Nanobody design against an Acinetobacter DUF2845 protein

The target is a DUF2845 domain-containing protein from Acinetobacter.

Target sequence: MKKLLAGLLLVTSFSVIAAETRSFRVGGDIVQVGDSVGSLVIKAGKPIHQQSYTVDTGNNTTISVTDYIYEVGNEIYTVTVREGRVSKITWERR

Starting nanobody, numbered sequentially along the chain: EVQLVESGGGLVQPGGSLRLSCAASGFTFSSYSMSWVRQAPGKGLEWIGRIYRSGSTNYNPSLKSLVTISRDNSKNTLYLQMNSLRAEDTATYYCATLVRDEELKRWMDYWGQGTTVTVSS

A model of the two together, with the target as the first chain:
């Protein structure tokens, strides 16, 4: 009984974890960690979604962070921008 | 040095049209794609579209019916034609490009200073 309940909870609680990458191709360009936000916009165009949030930097300060979501073929890329630069890229299959 | 200078902004009434220009220098204009990007007050960058060396274009789907990007390689000039303008089209409009930095082996973005379009009755 407890194993079945734990199995059901794990199934309902699990989501596909996005893979991390340092770069991806969009059109004829490569978006990569370290790109300026301006470079990102020129290379990748309009995101299908974007969302800003704050993070604690661990030194009693917070910064604004923006995730830009791009659909490229069958893949969804989340491009995280901190302080005007791409800091992290993750992706998952659509 | 790469320089991009936008012009043609100003005040326009809703439903109006406006043509922006971007004068380019310091690189081989005909060899690079060119982009238009705008920024409304208090908002982030919004990509408008890109024109490739061939003259082929790719547009933001939300703006595709309102804008036309063209280029004149003989004049090193990029154009943005905007029609049926609305209050939400009020923004600073930038032209931009990516140029290869051979020492860093990276594509570097270059931007003009922008030209302001205000759509108001």
């Amino acid at each position: 009984m407890k194993k079945l309940l734990a199995g059901l909870l794990l199934v309902t609680s699990f989501s596909v974890i996005a893979a991390e990458t340092r770069s991806f191709r969009v059109g004829g360009d490569i978006v990569q960690v370290g790109d300026s936000v301006g470079s990102l916009v020129i290379k990748a165009g309009k995101p299908i979604h974007q969302q800003s949030y704050t993070v604690d930097t661990g030194n009693n300060t917070t910064i604004s962070v923006t995730d830009y979501i791009y659909e490229v073929g069958n893949e969804i890329y989340t491009v995280t921008v901190r302080e005007g630069r791409v800091s992290k890229i993750t992706w998952e299959r659509r | 040095e790469v320089q991009l200078v936008e012009s043609g902004g100003g005040l326009v009434q809703p439903g109006g049209s406006l043509r922006l220009s971007c004068a380019a220098s310091g690189f081989t204009f005909s060899s690079y794609s060119m982009s238009w990007v705008r920024q409304a007050p208090g908002k982030g960058l919004e990509w408008i579209g890109r024109i490739y060396r061939s003259g082929s274009t790719n547009y933001n789907p939300s703006l595709k019916s309102l804008v036309t990007i063209s280029r004149d390689n003989s004049k090193n000039t990029l154009y943005l034609q905007m029609n049926s303008l609305r209050a939400e089209d009020t923004a600073t409009y930038y032209c931009a490009t990516l140029v290869r930095d051979e020492e860093l082996k990276r594509w570097m973005d270059y931007w003009g200073q922008g030209t302001t379009v205000t759509v108001s009755s």

All structures and outcomes here are computed predictions, and none has been measured in a laboratory.

1. What does R50F+R106G+D109R do to the starting design? The binder's R50, in CDR2, forms a salt bridge with target D29 and a hydrogen bond to the backbone of target I42. In CDR3, R106 has no steady contact, while D109 hydrogen-bonds to target S36 and rests against S39. Predicted binding is far weaker, and the variant cannot be placed reliably on the target. Losing the polar bonds of R50 and D109 is a likely cause. The starting nanobody remains the working design.

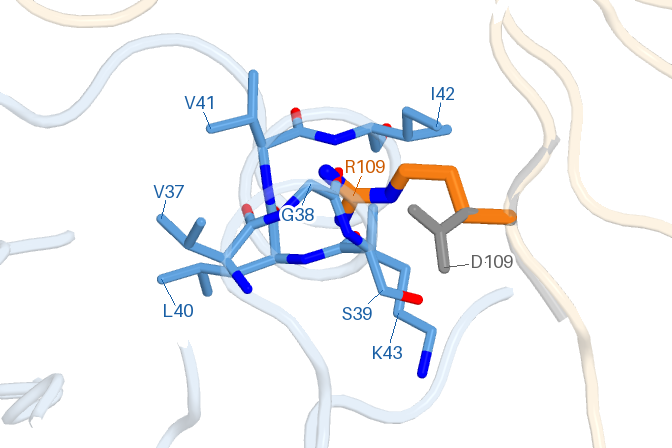
D109R, overlaid on the earlier pose beside target residues V37 to K43, with the old side chain gray, the new one orange and the target blue. Dashes in these pictures mark polar contacts in a single prediction; the discussion ignores those that don't recur across predictions.

2. Does R53K matter, given that this CDR2 arginine has no lasting contact with the target? The edit is predicted to boost binding and joins the working design. The lysine keeps the positive charge and makes no lasting contact either, so the contacts do not explain the gain.

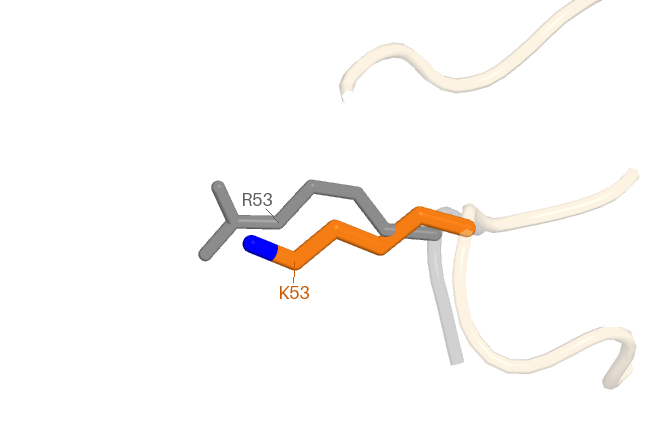
R53K, with no target residue near enough to draw.

3. What follows from T97M, at a CDR3 position that only grazes target I42? The variant scores far below the working design. Methionine also grazes I42, and the binder's L98 and W107 gain contacts with target S39 and K43, respectively. However, R50 loses its hydrogen bond to the target backbone, and framework W47 leaves target K46. The longer side chain may act indirectly, by shifting how the nanobody sits.

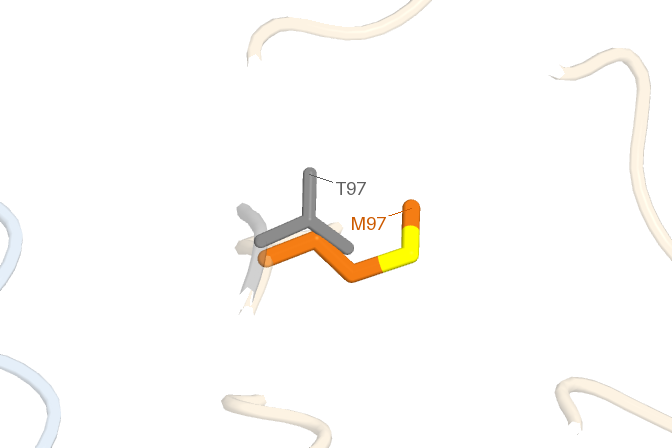
T97M, with no target residue within drawing range.

4. How does R100F+W107D fare, when neither original CDR3 residue touches the target steadily? It is expected to be a stronger binder, and both edits are carried forward. F100 makes no steady contact, and D107 sits near target D29, where like charges would normally repel. These contacts do not account for the improvement, and neither edit can be credited alone.

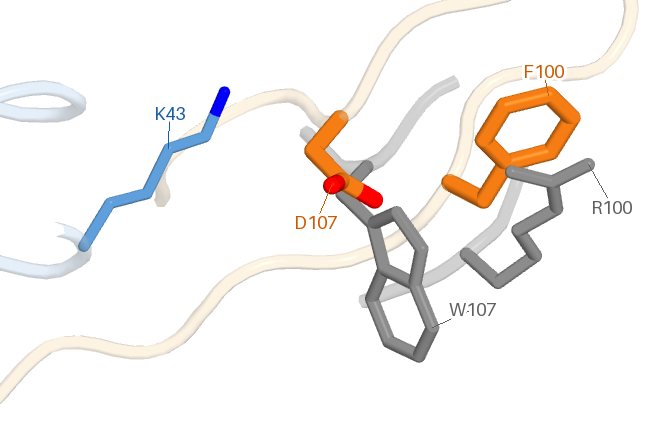
R100F+W107D, shown with target K43.

5. What is the effect of Y52N+R106P? The binder's Y52, in CDR2, brushes target G27, and R106 now brushes target Q32, G34 and D35. The pair is predicted to diminish binding greatly and is dropped. Neither new residue holds a contact. The light touches may matter, or proline may force CDR3 into a different shape.

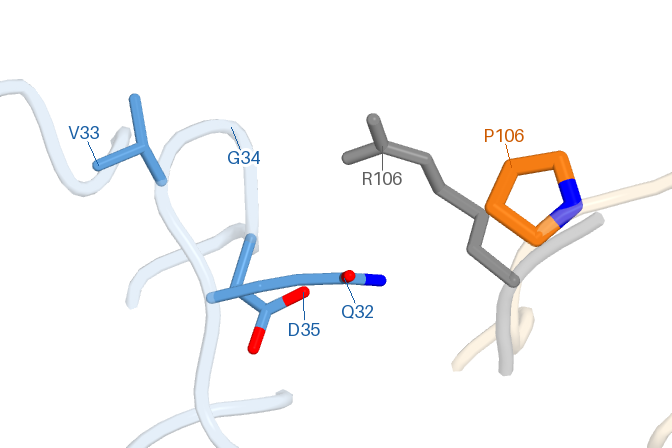
R106P beside target Q32, V33, G34 and D35.

6. What happens with L98T+R106Y? In CDR3, L98 lies against S39, I42 and K43 of the target helix, while R106 lightly touches target Q32, G34 and D35. The variant is a poorer predicted binder. T98 keeps the same partners, and Y106 settles against target Q32, V33 and G34. The binder's S35 and W47 gain hydrogen bonds to the backbone of target I42, but framework V37, L45 and W47 all lose target V41. That lost hydrophobic packing may outweigh the new contacts.

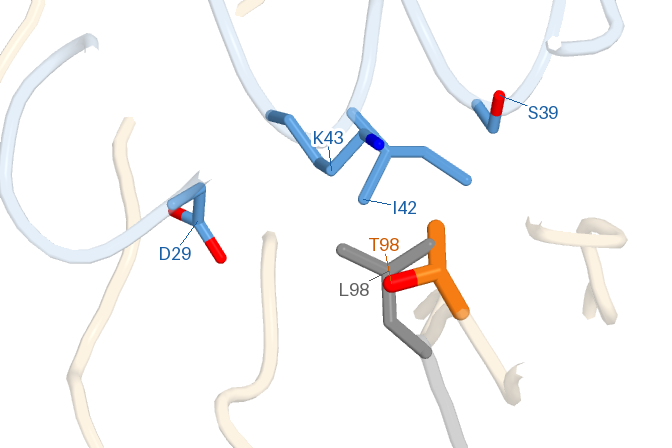
L98T among target D29, S39, I42 and K43.

7. What about L98F+R106N, which again replaces the leucine on the target helix and the arginine near target Q32, G34 and D35? Predicted binding is much weaker, and no dependable arrangement of the complex emerges. A phenyl ring may be too bulky for the leucine's space, although this variant cannot separate that from the loss of R106.

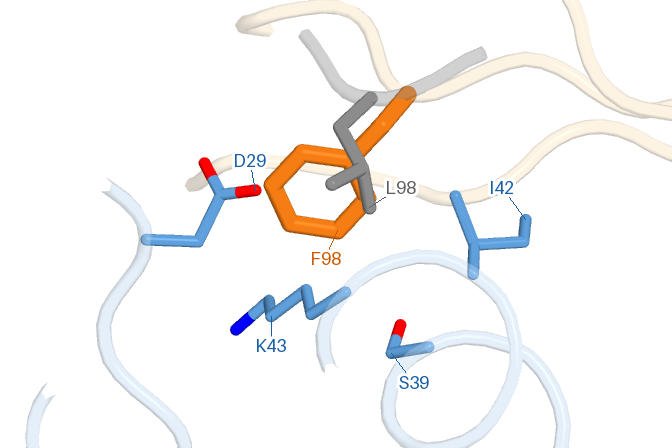
L98F with target D29, S39, I42 and K43.

8. Does K105Y make a difference at a CDR3 position with no steady target contact? Predicted binding is about the same, and the working design keeps K105. The tyrosine only skims target Q32, probably too lightly to contribute much.

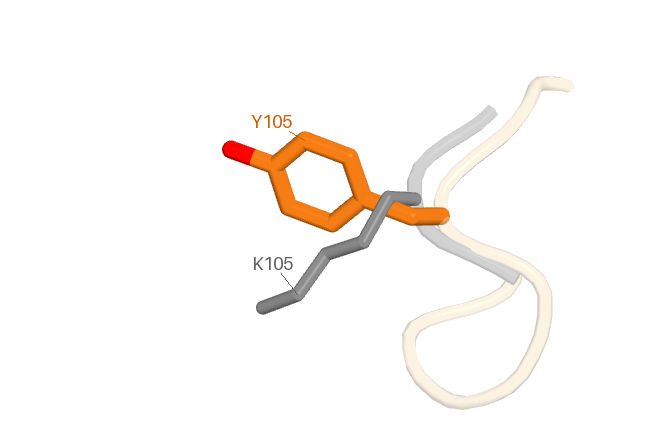
K105Y, with no target residue close enough to appear.

9. How does the nanobody respond to R50W+L98W? R50 bonds to target D29 and the I42 backbone, and L98 rests on target S39, I42 and K43. The variant is expected to be a far weaker binder, and its position on the target is uncertain. Tryptophan cannot replace the salt bridge at position 50, and two large rings could crowd the helix.

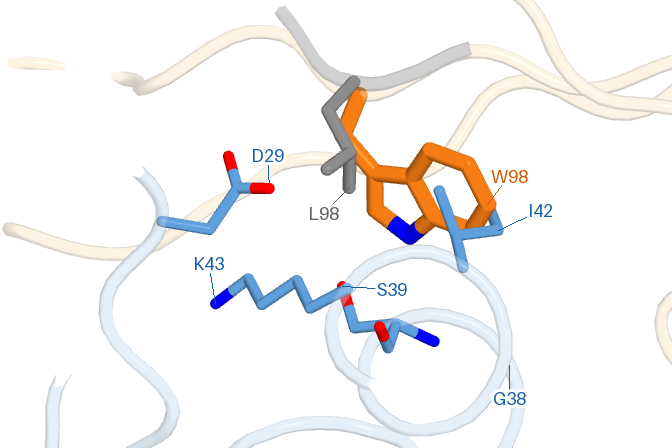
L98W, overlaid on the earlier pose with target D29, G38, S39, I42 and K43.

10. What comes of T97I+D107Q+M108K in CDR3? T97 grazes target I42, D107 lies near the like-charged target D29, and M108 has no steady contact. Predicted binding is stronger, and all three edits enter the working design. I97 and K108 make no steady contact, while Q107 lightly touches target D29, S39 and K43. The unchanged R106 now presses against target Q32 and G34 and hydrogen-bonds to the V33 backbone. Relieving the charge repulsion may let the loop settle closer, though no edit is tested alone. Isoleucine also branches near the backbone, like threonine and unlike methionine, which may be why position 97 accepts it.

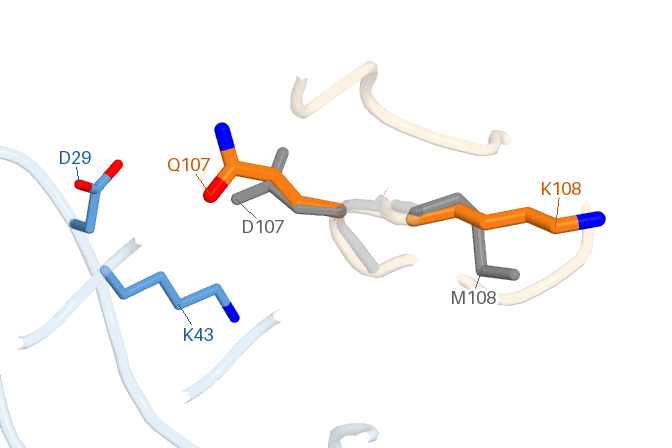
D107Q+M108K near target D29 and K43.

11. What does D109L do, replacing an aspartate that now hydrogen-bonds to target S36 and S39 and lies against G38 and S39? This single edit is predicted to diminish binding sharply. Leucine keeps only the G38 contact. The binder's V37 and L45 lose target V41 and its L98 loses target S39, although W47 regains target K46. A leucine side chain cannot accept hydrogen bonds, so the result suggests that the bonds to the serines help seat the whole helix.

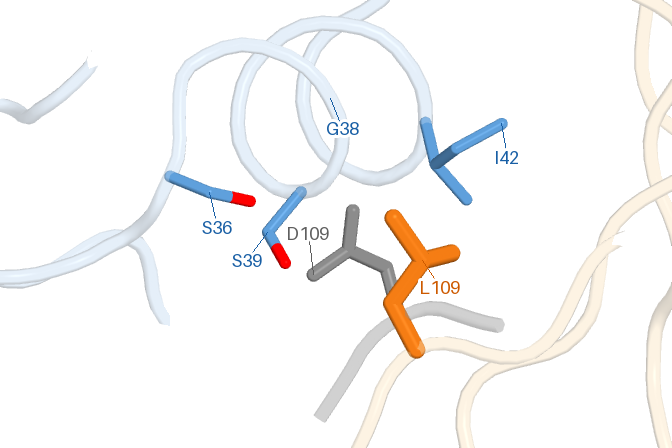
D109L beside target S36, G38, S39 and I42.

12. How does R106Q+Q107W compare with the working design? R106 contacts target Q32 and G34, bonds to the V33 backbone and forms a salt bridge with D35, while Q107 brushes target D29, S39 and K43. The variant is a much poorer predicted binder. Neither replacement holds a contact, the binder's L98 loses target S39, and D109 loses its hydrogen bond to that serine. Glutamine lacks arginine's charge and reach, which is a plausible cause, but the tryptophan may contribute too.

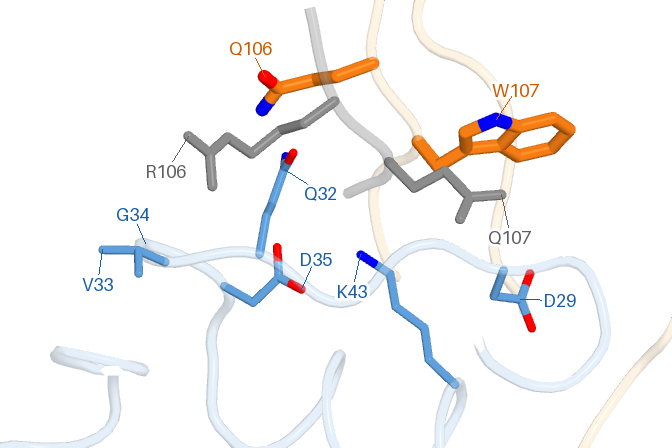
R106Q+Q107W with target D29, Q32 to D35, and K43.

13. What if two charges become neutral amides, in R106Q+D109N? R106 engages the target from Q32 to D35, and D109 bonds to target S36 and S39. The variant scores far below the working design and has no reliable placement on the target. Asparagine is close to aspartate in size, so charge may matter at position 109. However, R106Q also appears in the previous variant and could explain much of the loss.

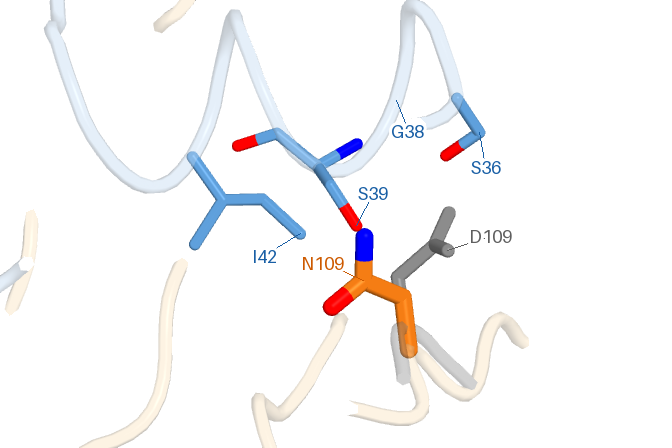
D109N, overlaid on the earlier pose with target S36, G38, S39 and I42.

14. What happens when L98D puts a charge where leucine meets target S39, I42 and K43? The variant scores about level with the working design, which keeps L98. Aspartate still lies against S39 and I42, and adds a hydrogen bond to S39 and a salt bridge with K43. The binder's S35 and W47 gain bonds to the target's I42 backbone, but W47 loses target V41, and R106 loses its Q32 contact and V33 bond on the target. The gains and losses appear to cancel.

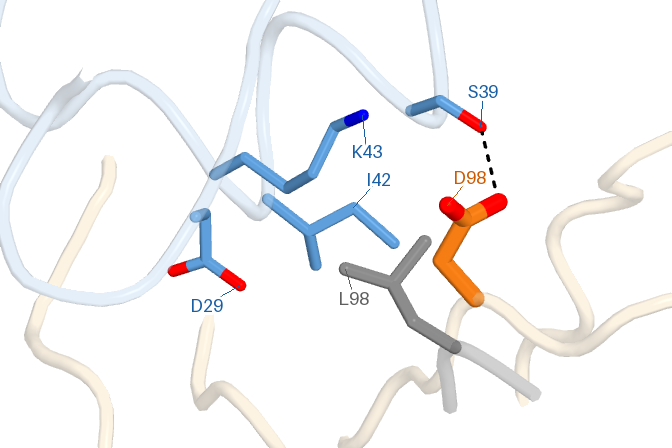
L98D among target D29, S39, I42 and K43.

15. What does L98F do by itself at this same contact with target S39, I42 and K43? Predicted binding is far weaker, with no trustworthy pose for the complex. Phenylalanine is therefore enough to cause a large loss without any edit at position 106. Since the smaller aspartate is tolerated, the likely problem is the ring's size and shape.

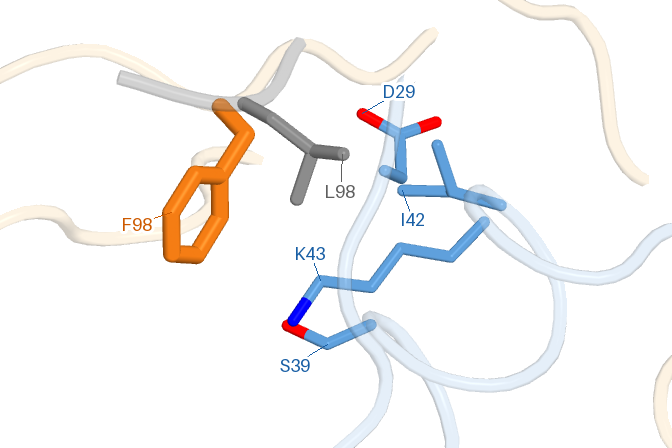
L98F, overlaid on the earlier pose with target D29, S39, I42 and K43.

16. What is the result of R50K+Q107S+D109N? R50 bonds to target D29 and the I42 backbone, Q107 skims target D29, S39 and K43, and D109 bonds to target S36 and S39. The variant is expected to be a much weaker binder, and its contacts cannot be assigned with confidence. Lysine keeps the charge but lacks arginine's broad hydrogen-bonding tip, while asparagine keeps aspartate's shape but lacks its charge. Either difference could matter, as could the serine.

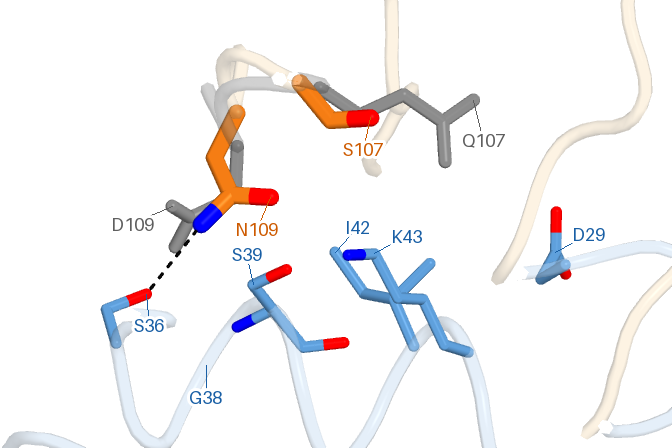
Q107S+D109N with target D29, S36, G38, S39, I42 and K43.

17. Where does R50N+L98I+D109K lead? R50 pairs with target D29 and bonds to the I42 backbone, L98 rests on the target helix, and D109 bonds to target S36 and S39. Together the edits are predicted to diminish binding severely, leaving no well-defined pose. Shortening residue 50 and reversing the charge at 109 probably remove polar anchors, and the effect of the isoleucine cannot be separated from theirs.

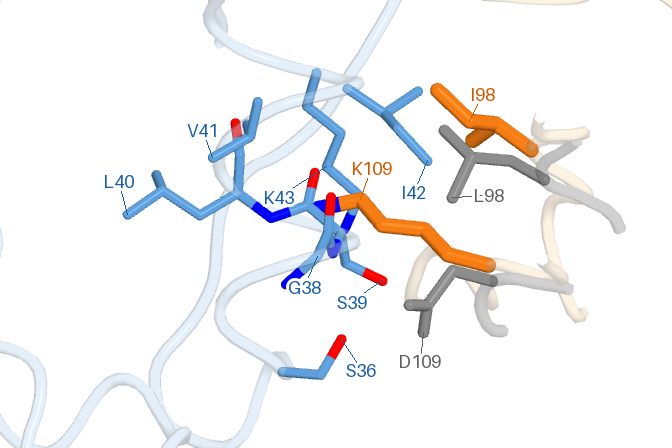
L98I+D109K, overlaid on the earlier pose with target S36 and G38 to K43.

18. How does S35Y+R50G+R106Y fare? The binder's S35, in CDR1, touches target I42, R50 bonds to target D29 and the I42 backbone, and R106 engages target Q32 to D35. The variant is a far poorer predicted binder and is not kept. Y35 still touches I42, but G50 has no steady contact, Y106 only grazes target Q32, and D109 loses its bond to target S39. Losing the salt bridges and backbone bonds of both arginines is the likely reason.

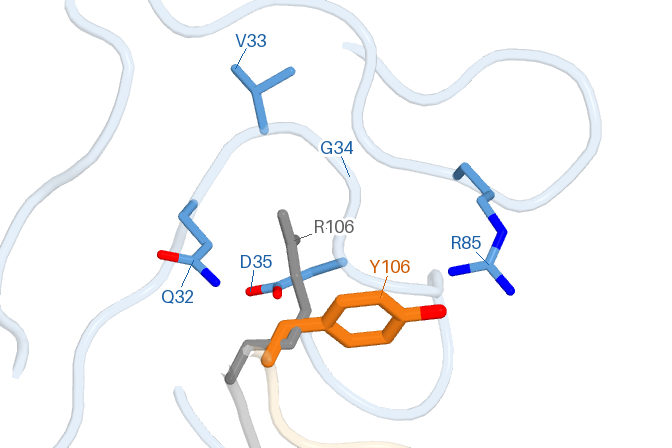
R106Y near target Q32, V33, G34, D35 and R85.

The best design overall is variant 10, which differs from the start by R53K+T97I+R100F+W107Q+M108K. Its predicted binding is far stronger than that of the starting nanobody, and its interface is modelled with confidence.

Final sequence: EVQLVESGGGLVQPGGSLRLSCAASGFTFSSYSMSWVRQAPGKGLEWIGRIYKSGSTNYNPSLKSLVTISRDNSKNTLYLQMNSLRAEDTATYYCAILVFDEELKRQKDYWGQGTTVTVSS

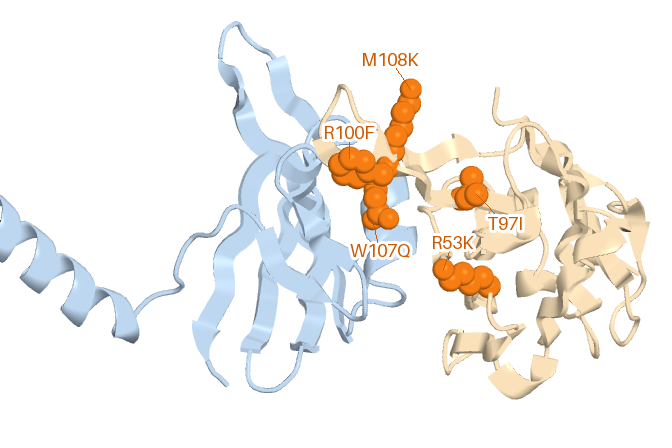
The final complex, with the target pale blue, the binder pale orange and the side chains that differ from the start as orange spheres.

The predictions favor a binder that covers the target helix with a hydrophobic surface. Framework V37, L45 and W47 meet target V41, while the binder's A96, L98 and W111, along with S35, gather around target I42. At position 98, leucine and aspartate do about equally well, but phenylalanine does far worse, as does the variant containing tryptophan.

Around this core, the predictions favor charged side chains with matching polar partners. Arginine at binder position 50 reaches target D29 and the I42 backbone, arginine at 106 reaches target D35 and the V33 backbone, and aspartate at 109 bonds to target S36 and S39. The evidence is most direct for D109, since these two arginines are only replaced alongside other edits. Framework N60 and S62 also contact target K46, though no framework position is varied.

The predicted gains come from edits at positions with little direct contact, so such positions are worth exploring, although T97M shows that they can also be costly. The predictions favor keeping R50, R106 and D109, and avoiding aromatic rings at 98, methionine at 97 and, more tentatively, a negative charge at 107 beside target D29.